# A helical minibinder against a JAB domain-containing protein

The target is a JAB domain-containing protein from an unclassified member of the Elusimicrobiota. Its site combines a helical face, rich in nonpolar and aromatic side chains, with a short stretch of strand and several surrounding loops. All structures and binding outcomes described here are computed, and none is measured.

Target sequence: MKSLIFEKSAWDHMVRSSEAGYPKEVCGLLFGKDGDGPVTKVEILSNVLDEKHAARLEALKAAGAVNLPENRMGRGGAFEFLIDPEEHYRKVTAAQKEGLDQTGLFHSHPDHPAQPSATDAAQPMLSGWSNIIVAVHQGKFKEARAFVRETENSAFQPQEIVVK

Starting binder, 73 residues: MKLYRKLRNLFFAFFWLFRMGFLTPEIKERFLELYEIYEKNRDKLSDDERKELDKFYEKIDLDDVREQLKKLQ

Predicted structure:
């Protein structure tokens, strides 16, 4: 199993942002040079299911809802977080212009272990991306764990994290 | 040299947009631009890479997307 390596500044940004967002879930993207090597940049994203983004969620529904798939129904039942798809696209595009690309993503678990929930395990992600779960208990970082899938629907496998 | 990885990450972002139902005219136009870049560069990719990329849009009717955009002009 290849270890997931973080540059310290990227690691600290992810951890401190997760603490600052407590007690809400924080989510974001991991970037490395050409989508490989160490994580050198972390971008925090809006969680669209947060009530402060309700107007954005409604605008997204209204602007493009003509042929909606079943996954809209899943938002109400099982999601712990929902990344704004347009913000995601914009961040990946910007990173690629800088010679970076997405290597994975993370989200925080306020007052819960750094273990994938059944909801996390059911979410699609690209094979090879690292999924990091950052546990924040009572506003303080507790632990982070990384998981990788070989396919979109396979079981998460643990991945060692190294901060340099 | 990382053309496949760049295309895969962008196609995934659009696949997720389509799957979540966020289909604005701007998103449709950006997707068609990506698709044209992919088509023009198919010879730089392996057979396996092309198969993986094609999965992201196999349920999308490209002609229907083009027609819907024409009606808005």
């Amino acid at each position: 199993m290849k270890s997931l390596i973080f540059e310290k500044s990227a690691w600290d940004h992810m951890v401190r942002s997760s603490e600052a967002g407590y007690p809400k879930e924080v989510c974001g993207l991991l970037f490395g040079k050409d989508g490989d090597g160490p994580v050198t940049k972390v971008e925090i994203l809006s969680n669209v299911l947060d009530e402060k983004h309700a107007a954005r969620l409604e605008a997204l529904k209204a602007a493009g809802a003509v042929n909606l798939p079943e996954n809209r129904m899943g938002r109400g039942g099982a999601f712990e977080f929902l990344i704004d798809p347009e913000e995601h696209y914009r961040k990946v595009t910007a990173a690629q212009k800088e010679g970076l690309d997405q290597t994975g993503l993370f989200h925080s678990h306020p007052d819960h272990p750094a273990q994938p929930s059944a909801t996390d395990a059911a979410q699609p992600m690209l094979s090879g991306w690292s999924n990091i779960i950052v546990a924040v208990h009572q506003g303080k970082f507790k632990e982070a764990r990384a998981f990788v899938r070989e396919t979109e629907n396979s079981a998460f496998q643990p991945q060692e994290i190294v901060v340099k | 040299m990382k053309l496949y990885r760049k295309l895969r990450n962008l196609f995934f972002a659009f696949f997720w947009l389509f799957r979540m139902g966020f289909l604005t005219p701007e998103i449709k136009e950006r997707f068609l631009e990506l698709y044209e870049i992919y088509e023009k560069n198919r010879d730089k990719l392996s057979d396996d890479e092309r198969k993986e990329l094609d999965k992201f849009y196999e349920k999308i009717d490209l002609d229907d997307v083009r027609e819907q955009l024409k009606k808005l002009q």

The binder lays its first helix across the site. Each mutant is made from the current lead, initially the starting binder, and compared with it. Changes always refer to binder residues.

## The first helix and its flanks

Put simply, R8F, M20H and L23Q are predicted to make this binder stick far less tightly. In the lead, R8 of the first helix rests on target L126 and hydrogen-bonds to the backbone of target S127, a bond phenylalanine cannot make. Binder M20 lies against target L82, while loop residue L23 only grazes target N67. The mutant has no reliable pose to show which change matters.

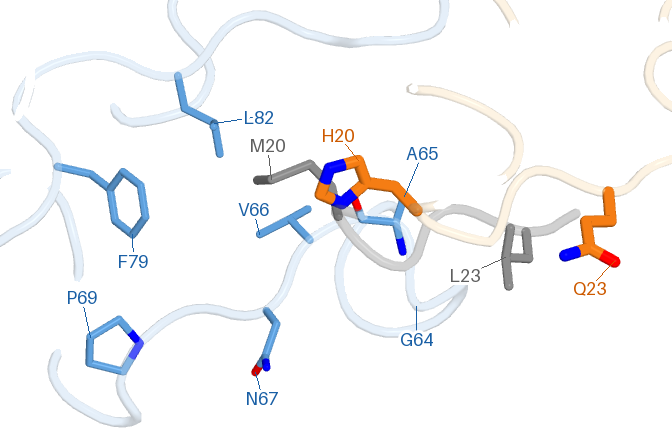
M20H and L23Q near target V66, N67 and L82, with old side chains gray, new ones orange and target residues blue. Only one of the repeated predictions is pictured each time, with dashes for its possible hydrogen bonds; only those that persist from model to model count as bonds in the text.

The N9H and F56W variant is predicted to perform far worse than the current lead and cannot be placed with confidence. Binder N9 hydrogen-bonds to target D101 and the backbone of Q102, a geometry that a histidine ring may not reproduce. In the third helix, tryptophan enlarges a side chain that already reaches target L126.

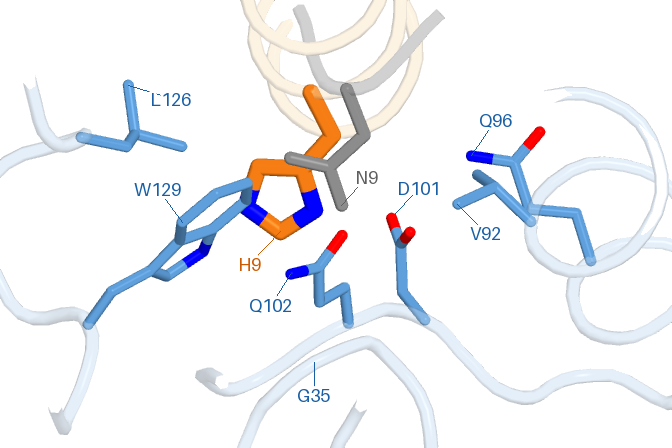
N9H beside target D101, Q102 and W129.

Versus the current lead, the mutant with R5F, N9Q and L17S binds far worse in the model, again without a dependable pose. Phenylalanine cannot replace binder R5's salt bridge to target D36 or its hydrogen bond to the G35 backbone. Glutamine keeps N9's amide but on a longer arm, and serine removes most of the surface that L17 sets against target P85.

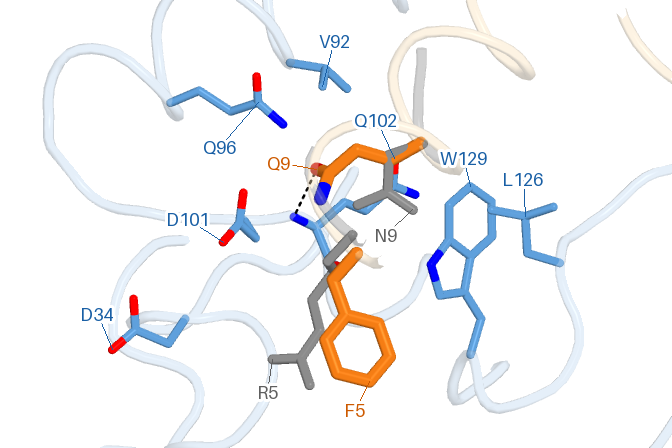
N9Q and R5F among target D34, D101 and Q102.

What F12A and F56L produce is much weaker predicted binding, with no settled placement. Binder F12 sits among target H88, M125, L126 and W129, and alanine would probably leave that space unfilled. F56L also trims the binder's cover over target L126.

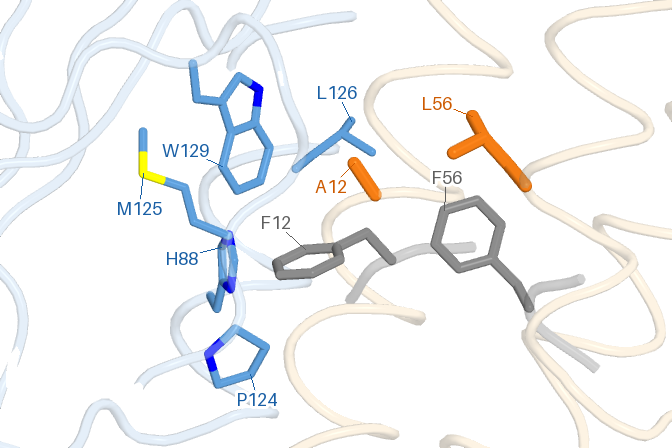
F12A and F56L near target H88, M125, L126 and W129.

## The loops and the helical face

Carrying K2L and T24L, the binder is expected to be weaker than the current lead. Both changes lie in loops: L2 touches target D34 as lysine did, and L24 brushes target E86, where threonine had no stable contact. The binder shifts, bringing A13 to target H88 and parting F56 from target L126. Leucine plausibly offers these acidic neighbours little.

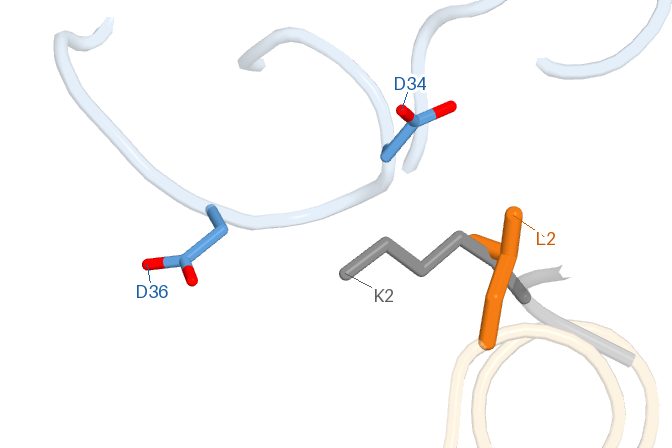
K2L beside target D34 and D36.

F14L with G21P is predicted to make the binder stick less tightly. In the first helix, L14 retains phenylalanine's contact with target Y89, but P21 loses glycine's light touch on target G64, A65 and L68. The pose moves, separating binder F56 from target L126 and putting binder E52 near the like-charged target E152. Proline may restrict the loop too much.

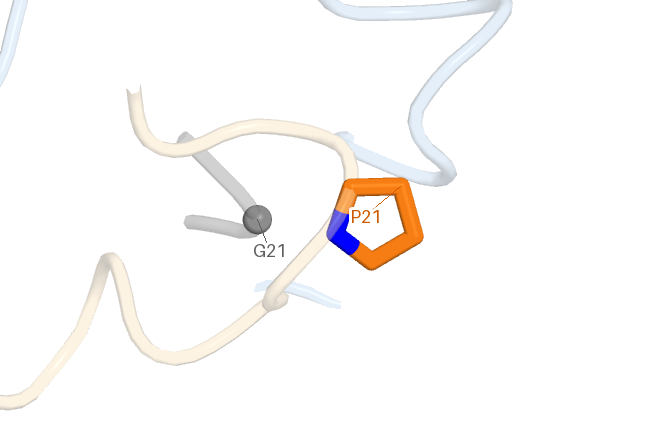
G21P with the old binder overlaid on the new pose and no target residue near enough to draw.

The variant with N9L, F14Y and L17W performs far worse than the current lead in the prediction, which finds no trustworthy pose. Leucine cannot form N9's side-chain hydrogen bonds to target D101 and Q102. Tyrosine adds a hydroxyl beside target Y89, and tryptophan adds bulk over target P85. Every replacement of N9 so far accompanies a large loss, although always alongside other changes.

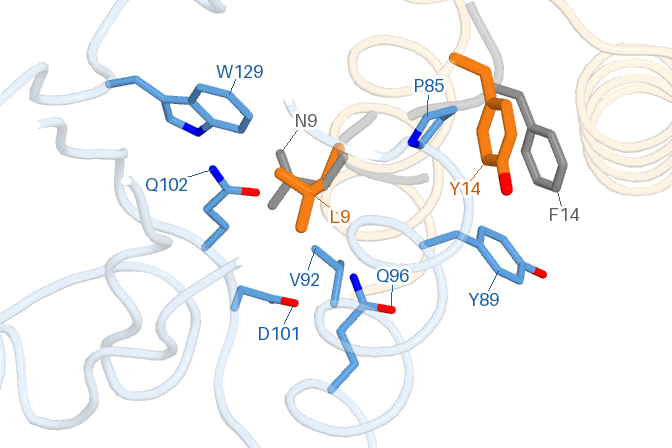
N9L and F14Y near target Y89, D101 and Q102.

Versus the current lead, the A13P and M20L mutant is predicted to bind worse. P13 reaches target V92 as well as Y89, whereas L20 gives up methionine's contact with target L82. In the shifted pose, binder K2 leaves target D34 and binder K6 leaves target Q96. Proline lacks a backbone hydrogen-bond donor and may distort the first helix.

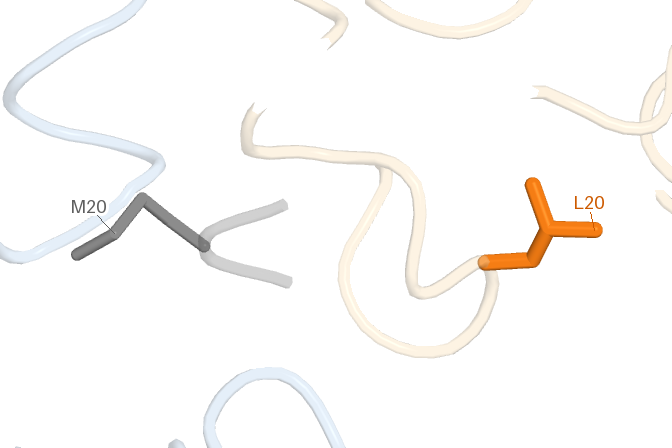
M20L with the old binder superimposed on the new pose and no target residue within drawing range.

K6R, W16Q and G21K together produce weaker modelled binding. R6 preserves lysine's contacts with target Q96, and K21 gains packing and a backbone hydrogen bond with target A63. Q16, however, only skims target P85 and P124, on which tryptophan rested. The binder moves and F56 loses target L126, so the new loop contact may not compensate for lost packing.

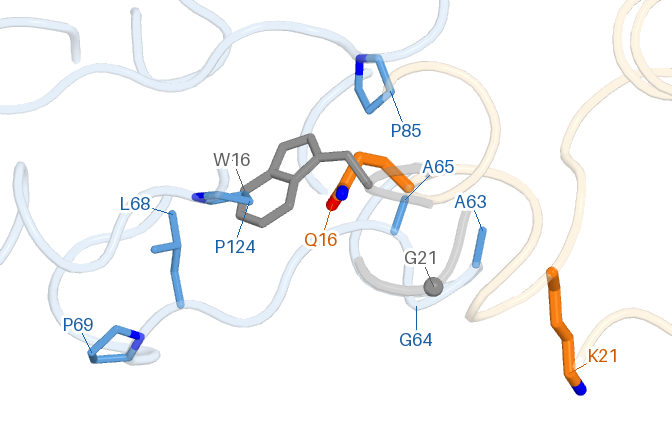
W16Q and G21K near target A63, P85 and P124.

## The amino-terminal end and the central contacts

Carrying R5N and K6M, the binder is predicted to be stronger than the current lead. At the start of the first helix, N5 trades arginine's contacts with target G35 and D36 for a hydrogen bond to the D34 backbone. M6 keeps lysine's hold on target Q96 and adds a backbone hydrogen bond to D101, while binder N9 gains a bond to target W129. These neutral side chains may let the helix seat better, although neither is tested alone. This mutant becomes the current lead.

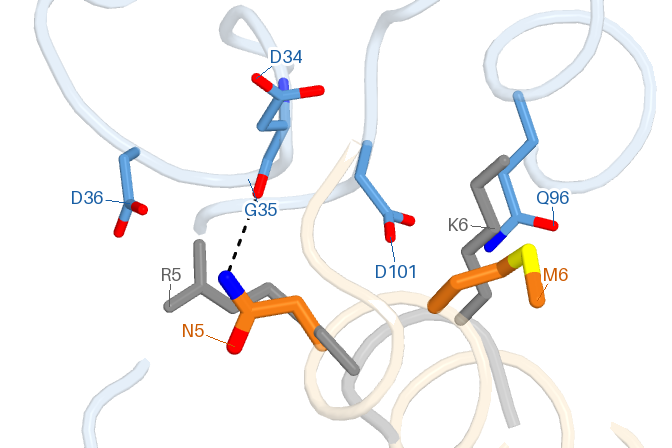
R5N and K6M beside target D34, D36, Q96 and D101.

Put simply, R8I, E26L and K59G loosen the predicted grip. I8 still meets target L126 but cannot hydrogen-bond to S127. In the second helix, L26 forfeits the salt bridge that E26 makes with target R90 in this lead. Position 59 has no lasting target contact either way, though glycine may weaken the third helix. Binder M6 and N9 also lose their bonds to target D101.

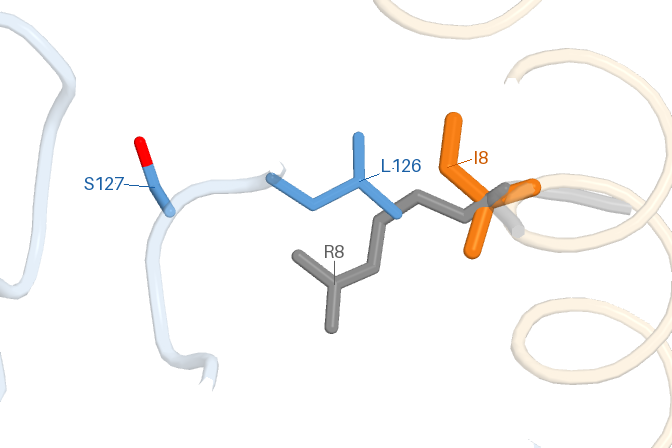
R8I beside target L126 and S127.

The variant with M1V, R8K and L17F is predicted to perform far worse than the current lead, and its placement is unresolved. Binder M1 has only glancing contact with target D34 and Q96. Lysine keeps R8's charge but not its reach or hydrogen-bonding geometry, and phenylalanine may fit poorly where L17 nestles against target P85, E86 and Y89.

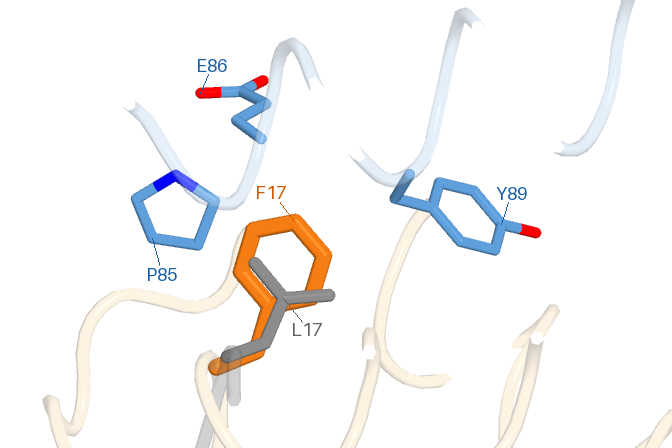
L17F against target P85, E86 and Y89.

Versus the current lead, the M20A and I27S mutant binds far worse by prediction. Binder M20 packs against target L82 and P85 and shares a backbone hydrogen bond with V66, whereas A20 merely brushes target A63, A65 and P85. In the second helix, S27 loses isoleucine's contact with target Y89, and the salt bridge from binder E26 to target R90 disappears. Either truncation could be responsible.

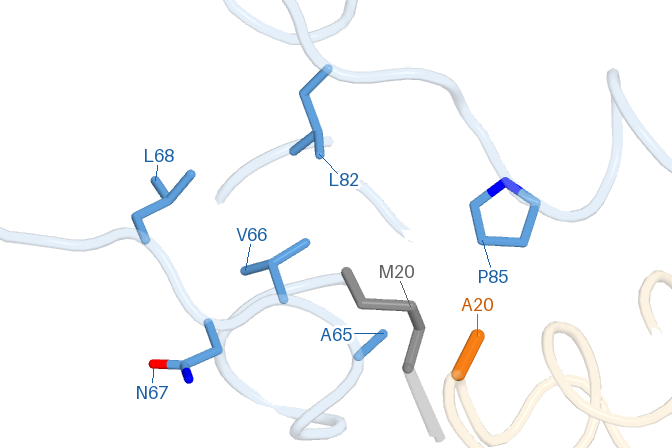
M20A near target A65, V66, L82 and P85.

What M1K, K2P and F12Y produce is much weaker computed binding. K1 loses methionine's faint contacts, and P2 cannot keep the salt bridge that K2 makes with target D36. Y12 hydrogen-bonds to the backbone of target P124 but no longer packs against H88, and binder M6 and N9 lose their bonds to target D101. Accommodating the hydroxyl may pull the helix out of place.

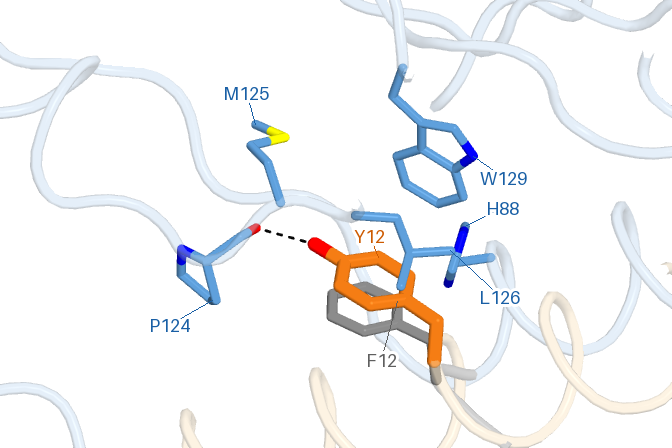
F12Y among target H88, P124, M125, L126 and W129.

## The end of the first helix and the turn into the second

Carrying G21K and F22L, the binder is expected to bind about as well as the current lead, which stays in place. K21 loses glycine's backbone hydrogen bond with target A65, and L22 keeps target E86 but releases L60 and A65. Binder N9 loses target D101, while binder R8 gains a further bond to target S127 and binder W16 reaches target I83 and H88. These gains and losses may cancel.

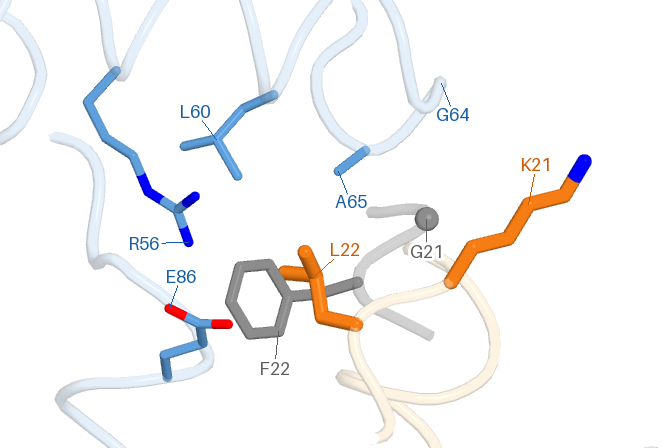
F22L and G21K near target L60, A65 and E86.

A13I and F22Y are predicted to make the binder stick less tightly. I13 meets target H88 and V92 instead of Y89, and Y22 exchanges target L60 and E86 for P85. Meanwhile, binder F12, W16 and M20 lose target H88, P85 and L82, respectively. A larger residue at position 13 may prop the helix away from its neighbours' contacts.

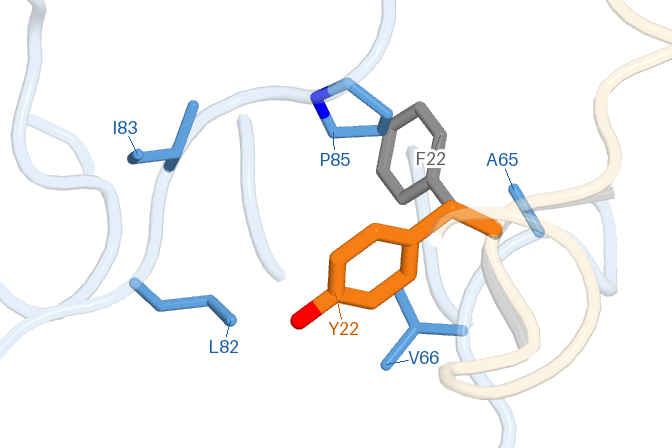
F22Y near target A65 and P85, with the old binder overlaid on the new pose.

The I27S and R30K variant performs far worse than the current lead in the model. Both original side chains project from the second helix onto target Y89, and neither replacement does, with S27 just grazing target E86. Binder N5 and E26 also lose their bonds to target D34 and R90. A second large loss involving I27S suggests that nonpolar cover on Y89 matters.

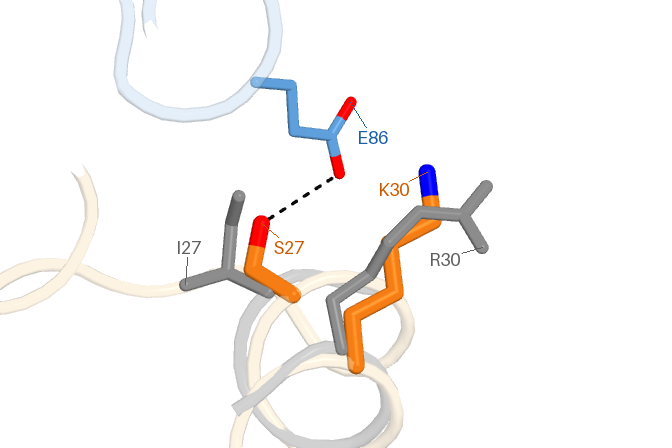
I27S and R30K near target E86, with the old binder superimposed on the new pose.

Versus the current lead, the F15E and M20A mutant is predicted to bind better. Position 15 has no persistent target contact before or after, so glutamate may simply suit an exposed site. A20 gives up target V66, L82 and P85 to rest on A65. Binder R8 adds a bond to target S127 and binder W16 gains target I83 and H88, although the salt bridge to target R90 is lost. M20A is thus tolerable here, which points further to I27S in their earlier pairing. This mutant becomes the current lead.

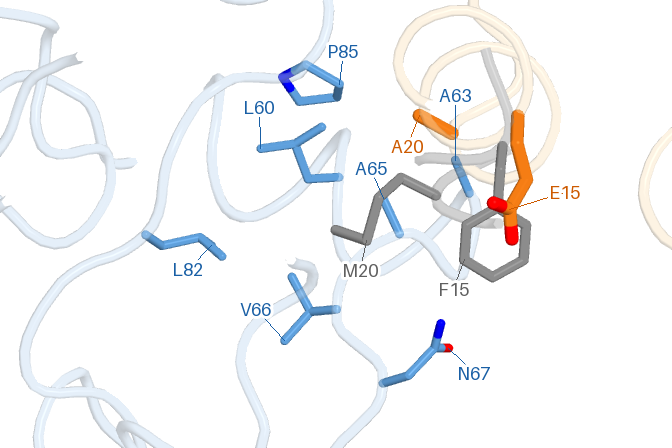
M20A and F15E, shown with target A63, A65, L82 and P85.

F14I, W16Q and F22L together produce tighter predicted binding. I14 maintains the contact with target Y89, Q16 keeps only target P124 from tryptophan's broad footprint, and L22 moves from target R56 and L60 to E86. The contacts do not explain the gain, and earlier mutants containing W16Q or F22L bring no improvement, so context appears to matter. All three changes are kept.

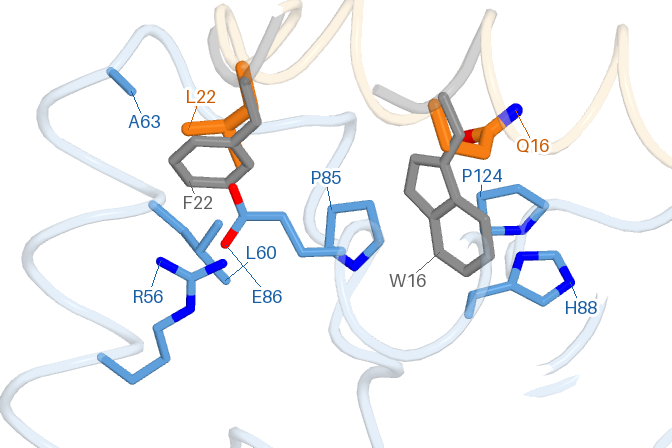
F22L and W16Q near target R56, L60, E86 and P124.

## What the target wants

The last mutant is the best design, carrying R5N, K6M, F14I, F15E, W16Q, M20A and F22L. It is predicted to bind far better than the starting binder, with a confidently modelled interface.

Final sequence: MKLYNMLRNLFFAIEQLFRAGLLTPEIKERFLELYEIYEKNRDKLSDDERKELDKFYEKIDLDDVREQLKKLQ

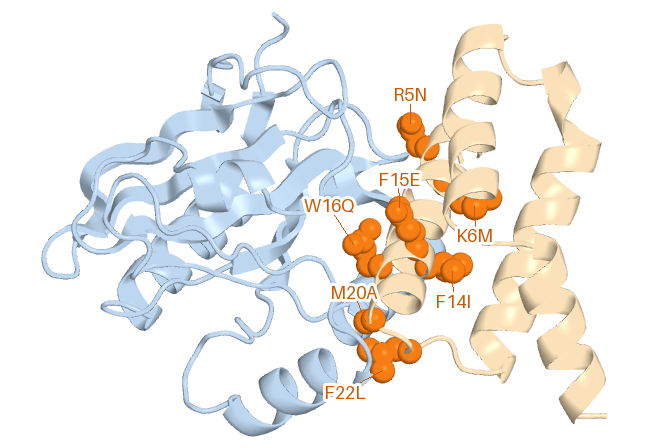
The final complex, with the target pale blue, the binder pale orange and side chains that differ from the start as orange spheres.

Because the changes come in groups, preferences at single positions remain inferences. The predictions favor a first helix anchored by phenylalanine at 12, among target H88, P124, M125, L126 and W129. Beside it, they favor asparagine at 9 for hydrogen bonds to target D101, Q102 and W129, and arginine at 8 for target L126 and S127. Neutral N5 and M6 suit the region around target D34 and Q96, with binder K2 pairing with target D36.

Around target Y89, the predictions favor nonpolar side chains of modest size: alanine at 13, leucine at 17 and isoleucine at 27, with isoleucine also accepted at 14. Positions 15, 16, 20 and 22 can do without their large hydrophobic residues in the right combination. The changes to avoid are those seen only in mutants with weaker predicted binding, notably replacing R8, N9 or F12, putting serine or an aromatic ring at 17, enlarging 13, shortening 27 to serine, and introducing proline at 2, 13 or 21.